Substitutions in a nanobody directed at an ImmA/IrrE family metallo-endopeptidase

The target is an ImmA/IrrE family metallo-endopeptidase from Oenococcus oeni.

Target sequence: MIPTERIEAKYYKYKFHFVSFPEELYFLHGYINGNDIYINKNDSMELQSLTMIHEVVHAECDDGQDLTDHRPIKTGRAEFFADHIASRDVRRYLA

Starting nanobody (VHH), numbered sequentially along the chain: DVQLVESGGGLVQAGGSLRLSCAASGFTVNDYSMYWGRQAPGKGREWVSGIYQGTSNWAYASSVKGRFTISRDNAKNTLYLQMNNLKPEDTALYYCAKQEIGYEEILLYWGQGTQVTVSS

All structures and binding outcomes described here are computational predictions, not measurements.

Variant 1 introduces E105→N and I106→W into the starting nanobody, the initial baseline. In CDR3, E105 only grazes target V19 and S20, whereas I106 lies against target V19, F21, P22, Y31 and Y38 and pairs its backbone with that of S20. The predicted change in binding is a decrease. No reliable bound arrangement emerges. Tryptophan may be too bulky for the space isoleucine fills, although the two substitutions are not separated here.

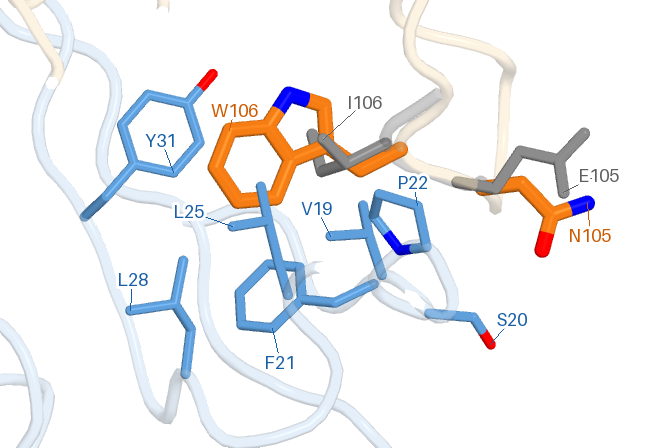
I106→W and E105→N near target V19, S20, F21, P22 and Y31, with old side chains gray, new ones orange and target residues blue. Each close-up shows one of several predicted models, with close polar atoms joined by dashes; the text follows the consensus of the predictions, so the two can differ.

Variant 2 combines Y52→H in CDR2 with E105→F. Both original residues make marginal contacts, Y52 with target L28 and Y31, and E105 with target V19 and S20. The modelled grip is about as tight as before, and the baseline stays. In a shifted pose, H52 meets target Y31 and hydrogen-bonds to the I32 backbone, while binder F105 remains peripheral. Target Y31 gains hydrogen bonds from binder S33 and Q53 but loses its bond to Q99 and its packing with I106, so gains and losses may cancel.

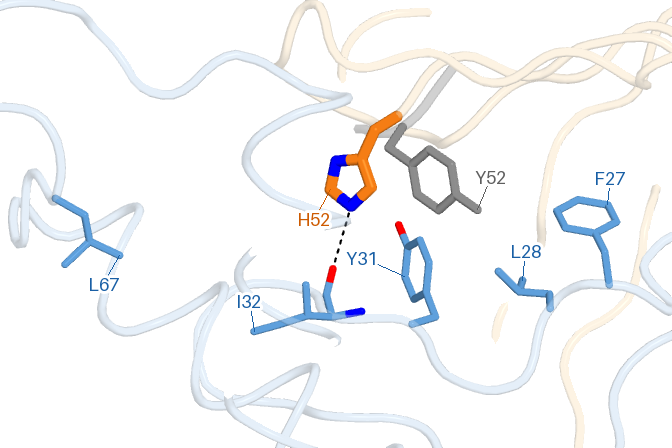
Y52→H beside target F27, L28, Y31, I32 and L67.

Variant 3 carries I106→L alone, at the position surrounded by target V19, F21, P22, Y31 and Y38. Compared with the baseline, it is predicted to roughly preserve affinity, and it is not carried forward. Leucine keeps the same neighbors and the backbone hydrogen bond to target S20. Binder S33 comes against target Y31, while binder Q99 loses its hydrogen bond there. This largely nonpolar patch appears to accept either of two equally sized aliphatic side chains.

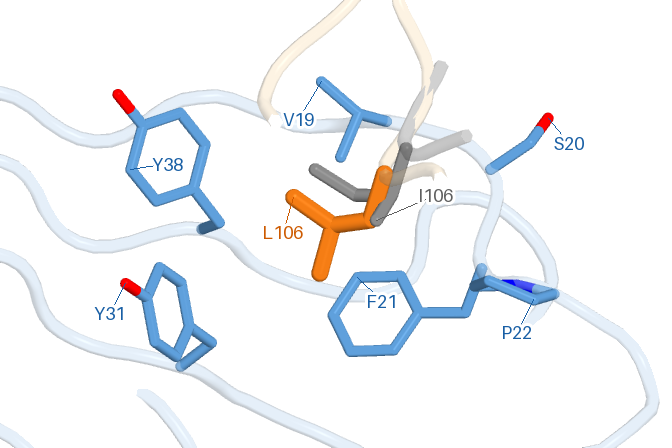
I106→L among target V19, S20, F21, P22, Y31 and Y38.

Variant 4 makes W58→T in CDR2, where the tryptophan has a backbone hydrogen bond with target T68. The computed call is far better, and this variant becomes the baseline. T58 has no persistent target contact, but the nanobody repositions so that its S33 and Q53 hydrogen-bond to target Y31, with S33 also packing there. The benefit is probably indirect: removing the large indole may let neighboring loops settle more favorably.

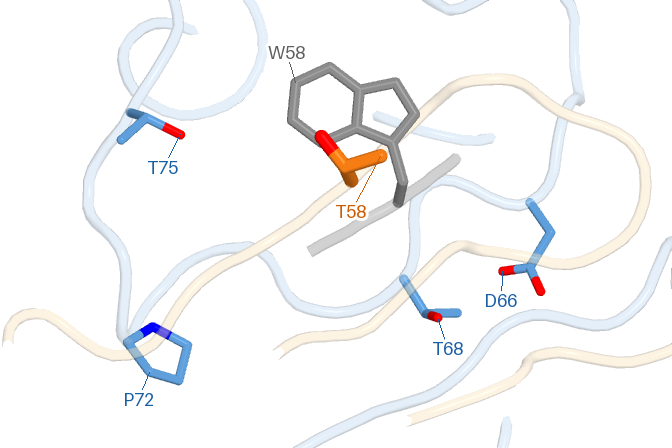
W58→T near target D66, T68, P72 and T75.

Variant 5 pairs Y52→R with I101→P. In the new baseline, binder Y52 brushes target D66 and T68, and I101 in CDR3 rests on target Y38. Predicted binding shows a large decrease. The nanobody cannot be placed with confidence, so its new contacts are unknown. Proline could distort CDR3, and arginine brings a long, charged side chain to CDR2; either or both may be responsible.

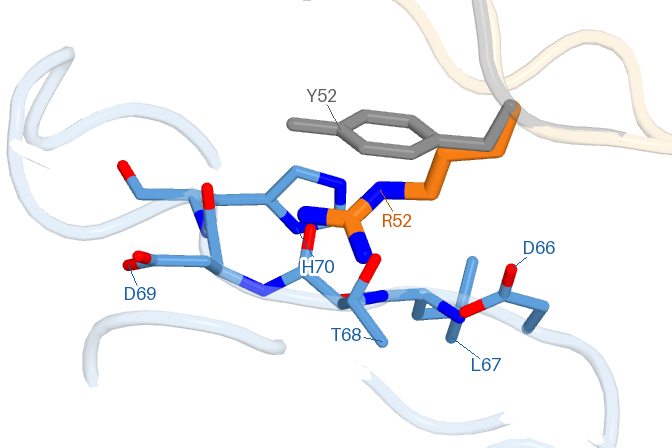
Y52→R, laid onto the earlier design's pose, near target D66, L67, T68, D69 and H70.

Variant 6 introduces E104→F at a CDR3 residue whose backbone hydrogen-bonds to that of target S20. The expected grip is looser than before. The backbone bond survives, but the pose moves: framework R45 loses its packing and salt bridge with target E24, and binder S33 stops packing against target Y31. The aromatic ring gains no steady contact and seems to unsettle other parts of the interface.

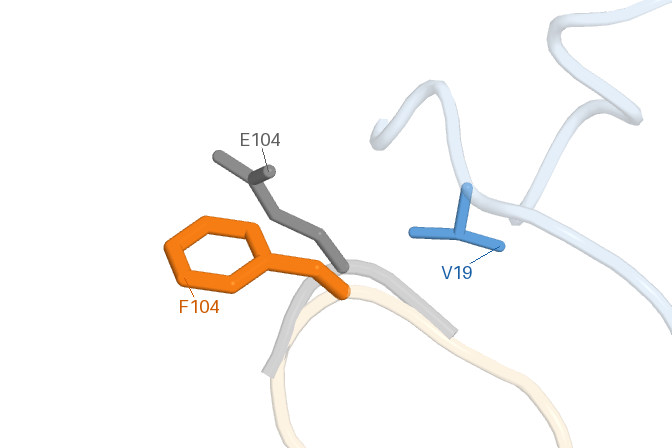
E104→F beside target V19.

Variant 7 combines G54→R with E104→T. G54 in CDR2 has no lasting target contact, and E104 makes the backbone pairing with target S20. Relative to the baseline, the pair is predicted to leave affinity about the same, and it is not adopted. R54 just reaches target N33, and T104 retains the pairing. A main-chain hydrogen bond needs no carboxylate, which may explain why the compact threonine is tolerated.

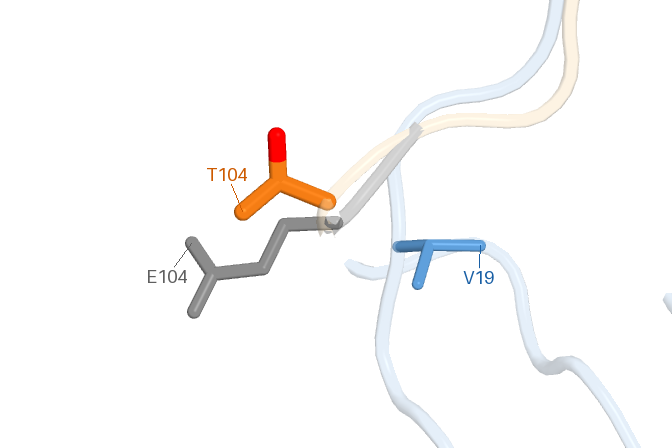
E104→T beside target V19.

Variant 8 makes T55→G in CDR2 and L107→T in CDR3. T55 lies against target Q65, while L107 has no consistent partner on the target. The prediction comes out better, and both substitutions enter the baseline. G55 only skims target Q65 and T107 only skims target P22, so the contacts do not explain the gain. Glycine might ease the CDR2 turn, or threonine might suit a position with little to pack against.

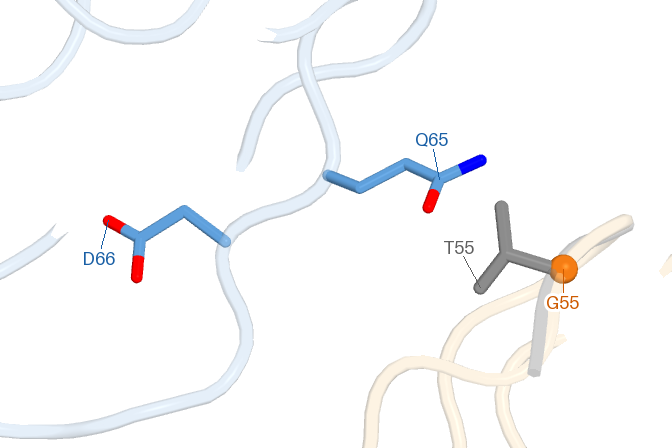
T55→G near target Q65 and D66.

Variant 9 places I101→R and T107→W in CDR3. I101 now sits against target Y31 and Y38, and T107 lightly touches target P22. The computed effect on binding is a large decrease, with no dependable pose. A charged arginine may be a poor replacement for a compact hydrophobic group beside these aromatic rings, but the added bulk of tryptophan could also be responsible.

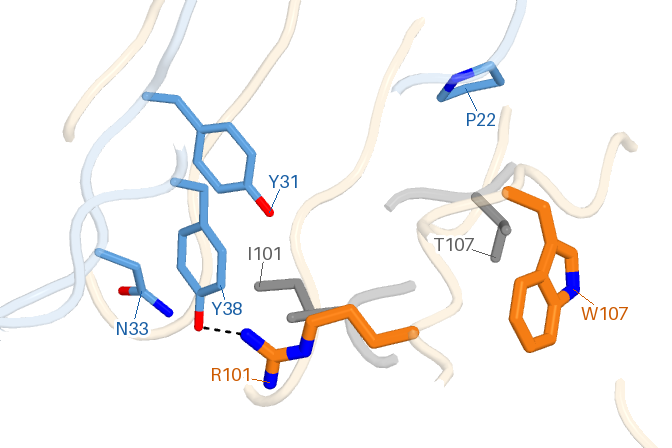
I101→R and T107→W near target P22, Y31, N33 and Y38.

Variant 10 carries only G50→E, at a CDR2 glycine in slight contact with target L67. Its modelled grip is far looser than before, and no convincing complex forms. The loss belongs to this one substitution. A plausible reading is that the position has little room for a side chain, especially a charged one facing a leucine.

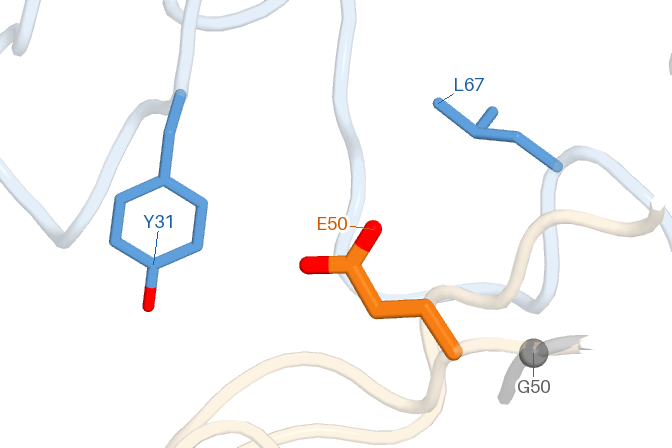
G50→E near target Y31 and L67.

Variant 11 combines S33→D in CDR1 with Y52→F. S33 packs against and hydrogen-bonds to target Y31. In this baseline, binder Y52 contacts target Y31, G64, Q65 and L67 and hydrogen-bonds to the backbones of I32 and G64. The pair is predicted to reduce affinity sharply. The pose changes, D33 keeps the packing but not the hydrogen bond, and F52 has no stable contact. Both substitutions remove a hydroxyl donor, which may account for the loss, though their shares are unknown.

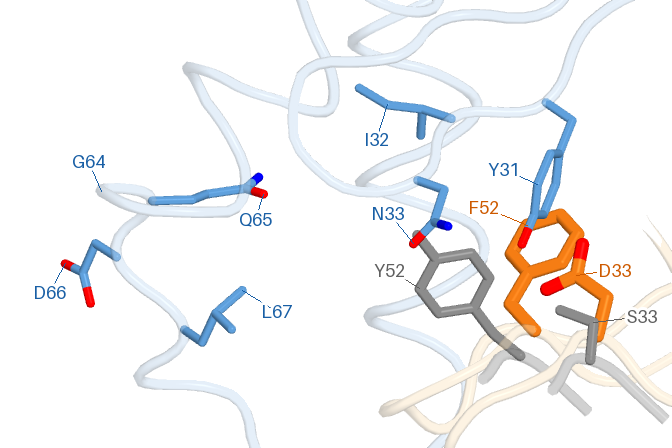
Y52→F and S33→D near target Y31, I32, G64, Q65 and L67.

Variant 12 pairs Q99→V in CDR3 with T107→W. Q99 leans on target Y31, and T107 grazes target P22. The computed call is far worse. V99 still meets target Y31 and W107 still grazes target P22, so the contacts offer no explanation. T107→W is shared with variant 9, which casts suspicion on it without isolating its effect.

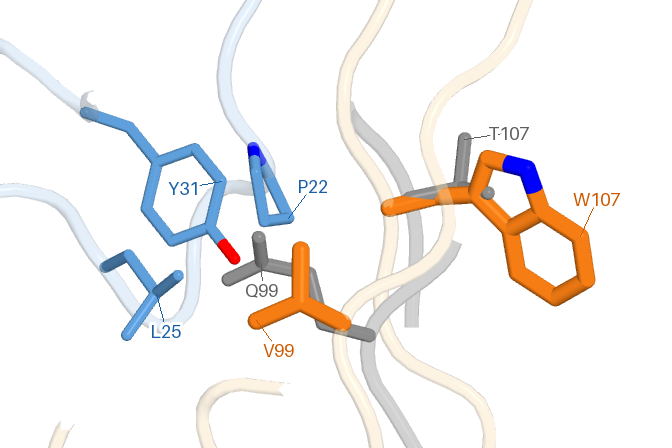
Q99→V and T107→W near target P22, L25 and Y31.

Variant 13 makes E104→V and L108→M in CDR3. E104 supplies a backbone bond to target S20, and L108 nestles against target P22 and L25. The predicted change in binding is a steep decrease, and the bound orientation is uncertain. Flexible methionine may fit this nonpolar loop surface less well than leucine. Valine may also contribute, since another hydrophobic residue at binder position 104 is unfavorable in variant 6.

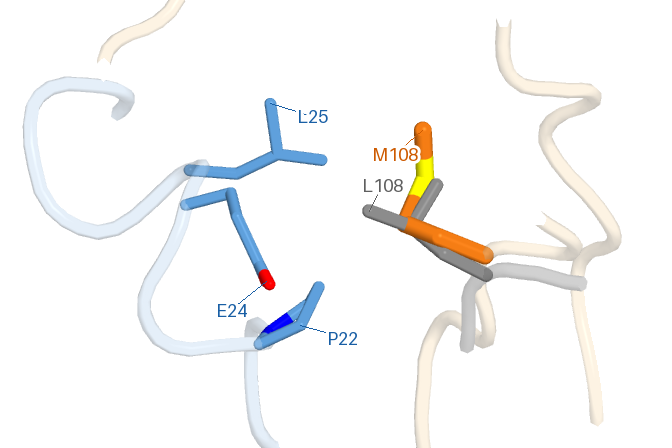
L108→M beside target P22, E24 and L25.

Variant 14 combines E105→D with I106→G. E105 lies at the fringe of target V19 and S20, while I106 covers the patch formed by target V19, F21, P22, Y31 and Y38. The grip is expected to be much looser than before. No trustworthy pose is obtained. Glycine removes the packing side chain and may loosen the backbone that pairs with target S20, making it the likelier cause, although aspartate is not tested alone.

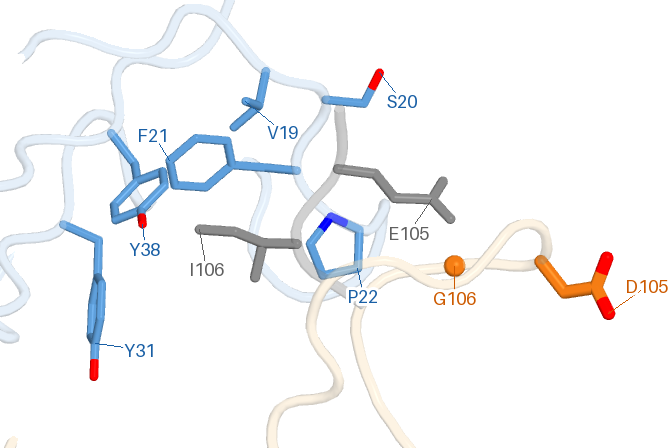
I106→G and E105→D, laid onto the earlier design's pose, among target V19, S20, F21, P22, Y31 and Y38.

Variant 15 introduces Y35→K in CDR1 and I51→W in CDR2. Y35 rests against target L25 and L67, and I51 only just reaches target L67. Against the baseline, the pair is predicted to reduce affinity greatly, and the complex has no well-defined arrangement. Lysine would put a charge where an aromatic ring meets leucines, while tryptophan might disturb the base of CDR2.

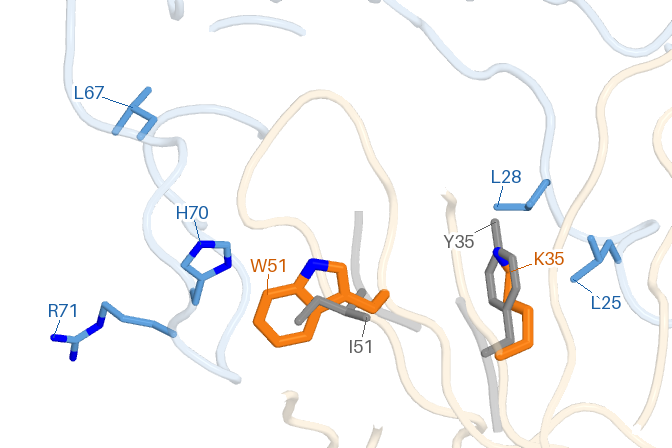
Y35→K and I51→W near target L25, L28, L67, H70 and R71.

Variant 16 makes S33→D and Y52→D. Both original residues contact target Y31; S33 hydrogen-bonds to it, and Y52 to the backbones of target I32 and G64. The predicted verdict is far worse. In a displaced pose, D33 scarcely reaches target Y31 and D52 has no lasting partner. A new contact between binder N57 and target K74 does not compensate. As in variant 11, losing the hydroxyl donors may matter, and two carboxylates probably suit this aromatic surface poorly.

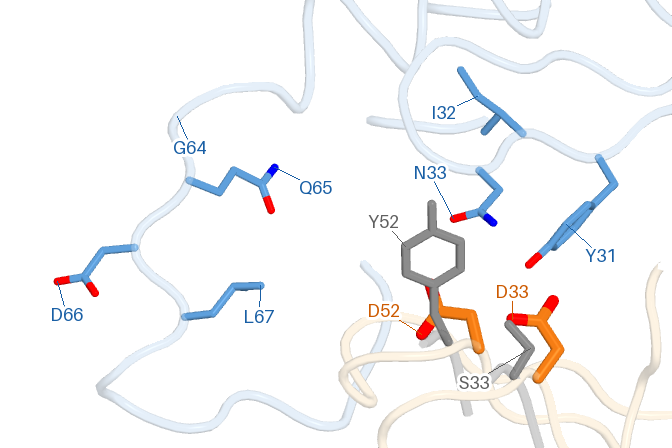
Y52→D and S33→D near target Y31, I32, G64, Q65 and L67.

Variant 17 carries E104→F and I106→F. Both original residues pair with the backbone of target S20, and I106 also fills the patch around target F21. Computed binding undergoes a large decrease, with no reliable placement of the nanobody. E104→F is already unfavorable alone on an earlier baseline. A ring at binder position 106 may add crowding, as suggested for tryptophan in variant 1.

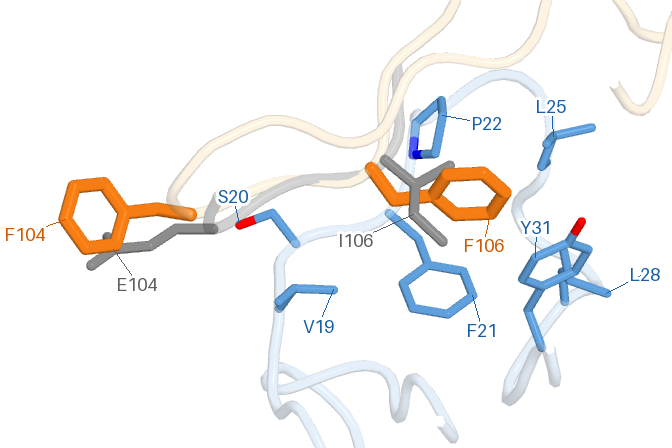
I106→F and E104→F near target V19, S20, F21, P22 and Y31.

Variant 18 combines Y103→P with E104→T in CDR3. Y103 brushes target V19, and E104 has its backbone bond to target S20. The modelled grip is tighter than before, and both substitutions are kept. The pose shifts, but both contacts persist and so do not explain the improvement. E104→T brings no clear gain alongside G54→R in variant 7, which hints that proline helps by restraining the loop, but neither substitution is isolated.

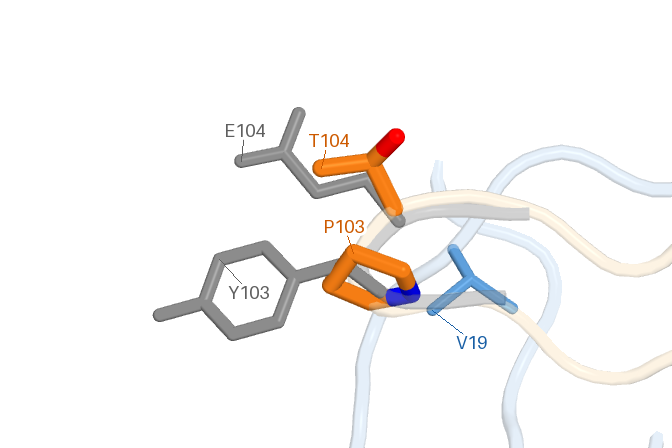
E104→T and Y103→P beside target V19.

The best design overall is variant 18, which carries T55→G, W58→T, Y103→P, E104→T and L107→T. It is predicted to bind far better than the starting nanobody, and its interface is modelled with moderate confidence.

Final sequence: DVQLVESGGGLVQAGGSLRLSCAASGFTVNDYSMYWGRQAPGKGREWVSGIYQGGSNTAYASSVKGRFTISRDNAKNTLYLQMNNLKPEDTALYYCAKQEIGPTEITLYWGQGTQVTVSS

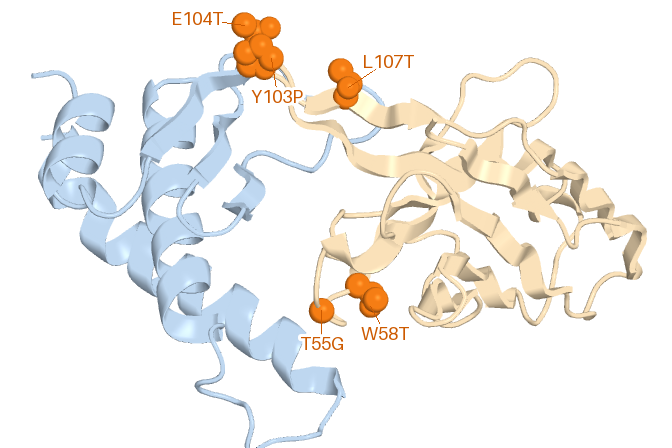
The whole final complex, with the target pale blue, the binder pale orange and side chains that differ from the start as orange spheres.

The predictions favor a CDR3 that pairs with the backbone of target S20 through binder positions 104 and 106 and covers the adjacent surface with medium-sized aliphatic side chains. Isoleucine or leucine suits position 106, against target V19, F21, P22 and Y38. Binder I101 meets target Y31 and Y38, and binder L108 meets target P22 and L25. Around target Y31, I32 and N33, the favored design uses uncharged hydrogen-bonding residues at binder S33, Y52 and Q53, with packing from Q99. Aromatic residues cover the neighboring target loop: binder Y35 lies on L25, framework W47 on L25 and F27, and framework W110 on E24. Binder Q53, W47 and W110 are never varied, and most other positions change only in pairs, so their individual requirements remain tentative.

Around these contacts, the predictions favor threonine over tryptophan at binder position 58, G55 together with T107, and P103 together with T104. They disfavor glutamate at 50 and phenylalanine at 104. With the lesser certainty of paired substitutions, they also argue against glycine or aromatic rings at 106, tryptophan at 107, loss of the hydroxyls at 33 and 52, and charged side chains at 33, 35, 52 or 101.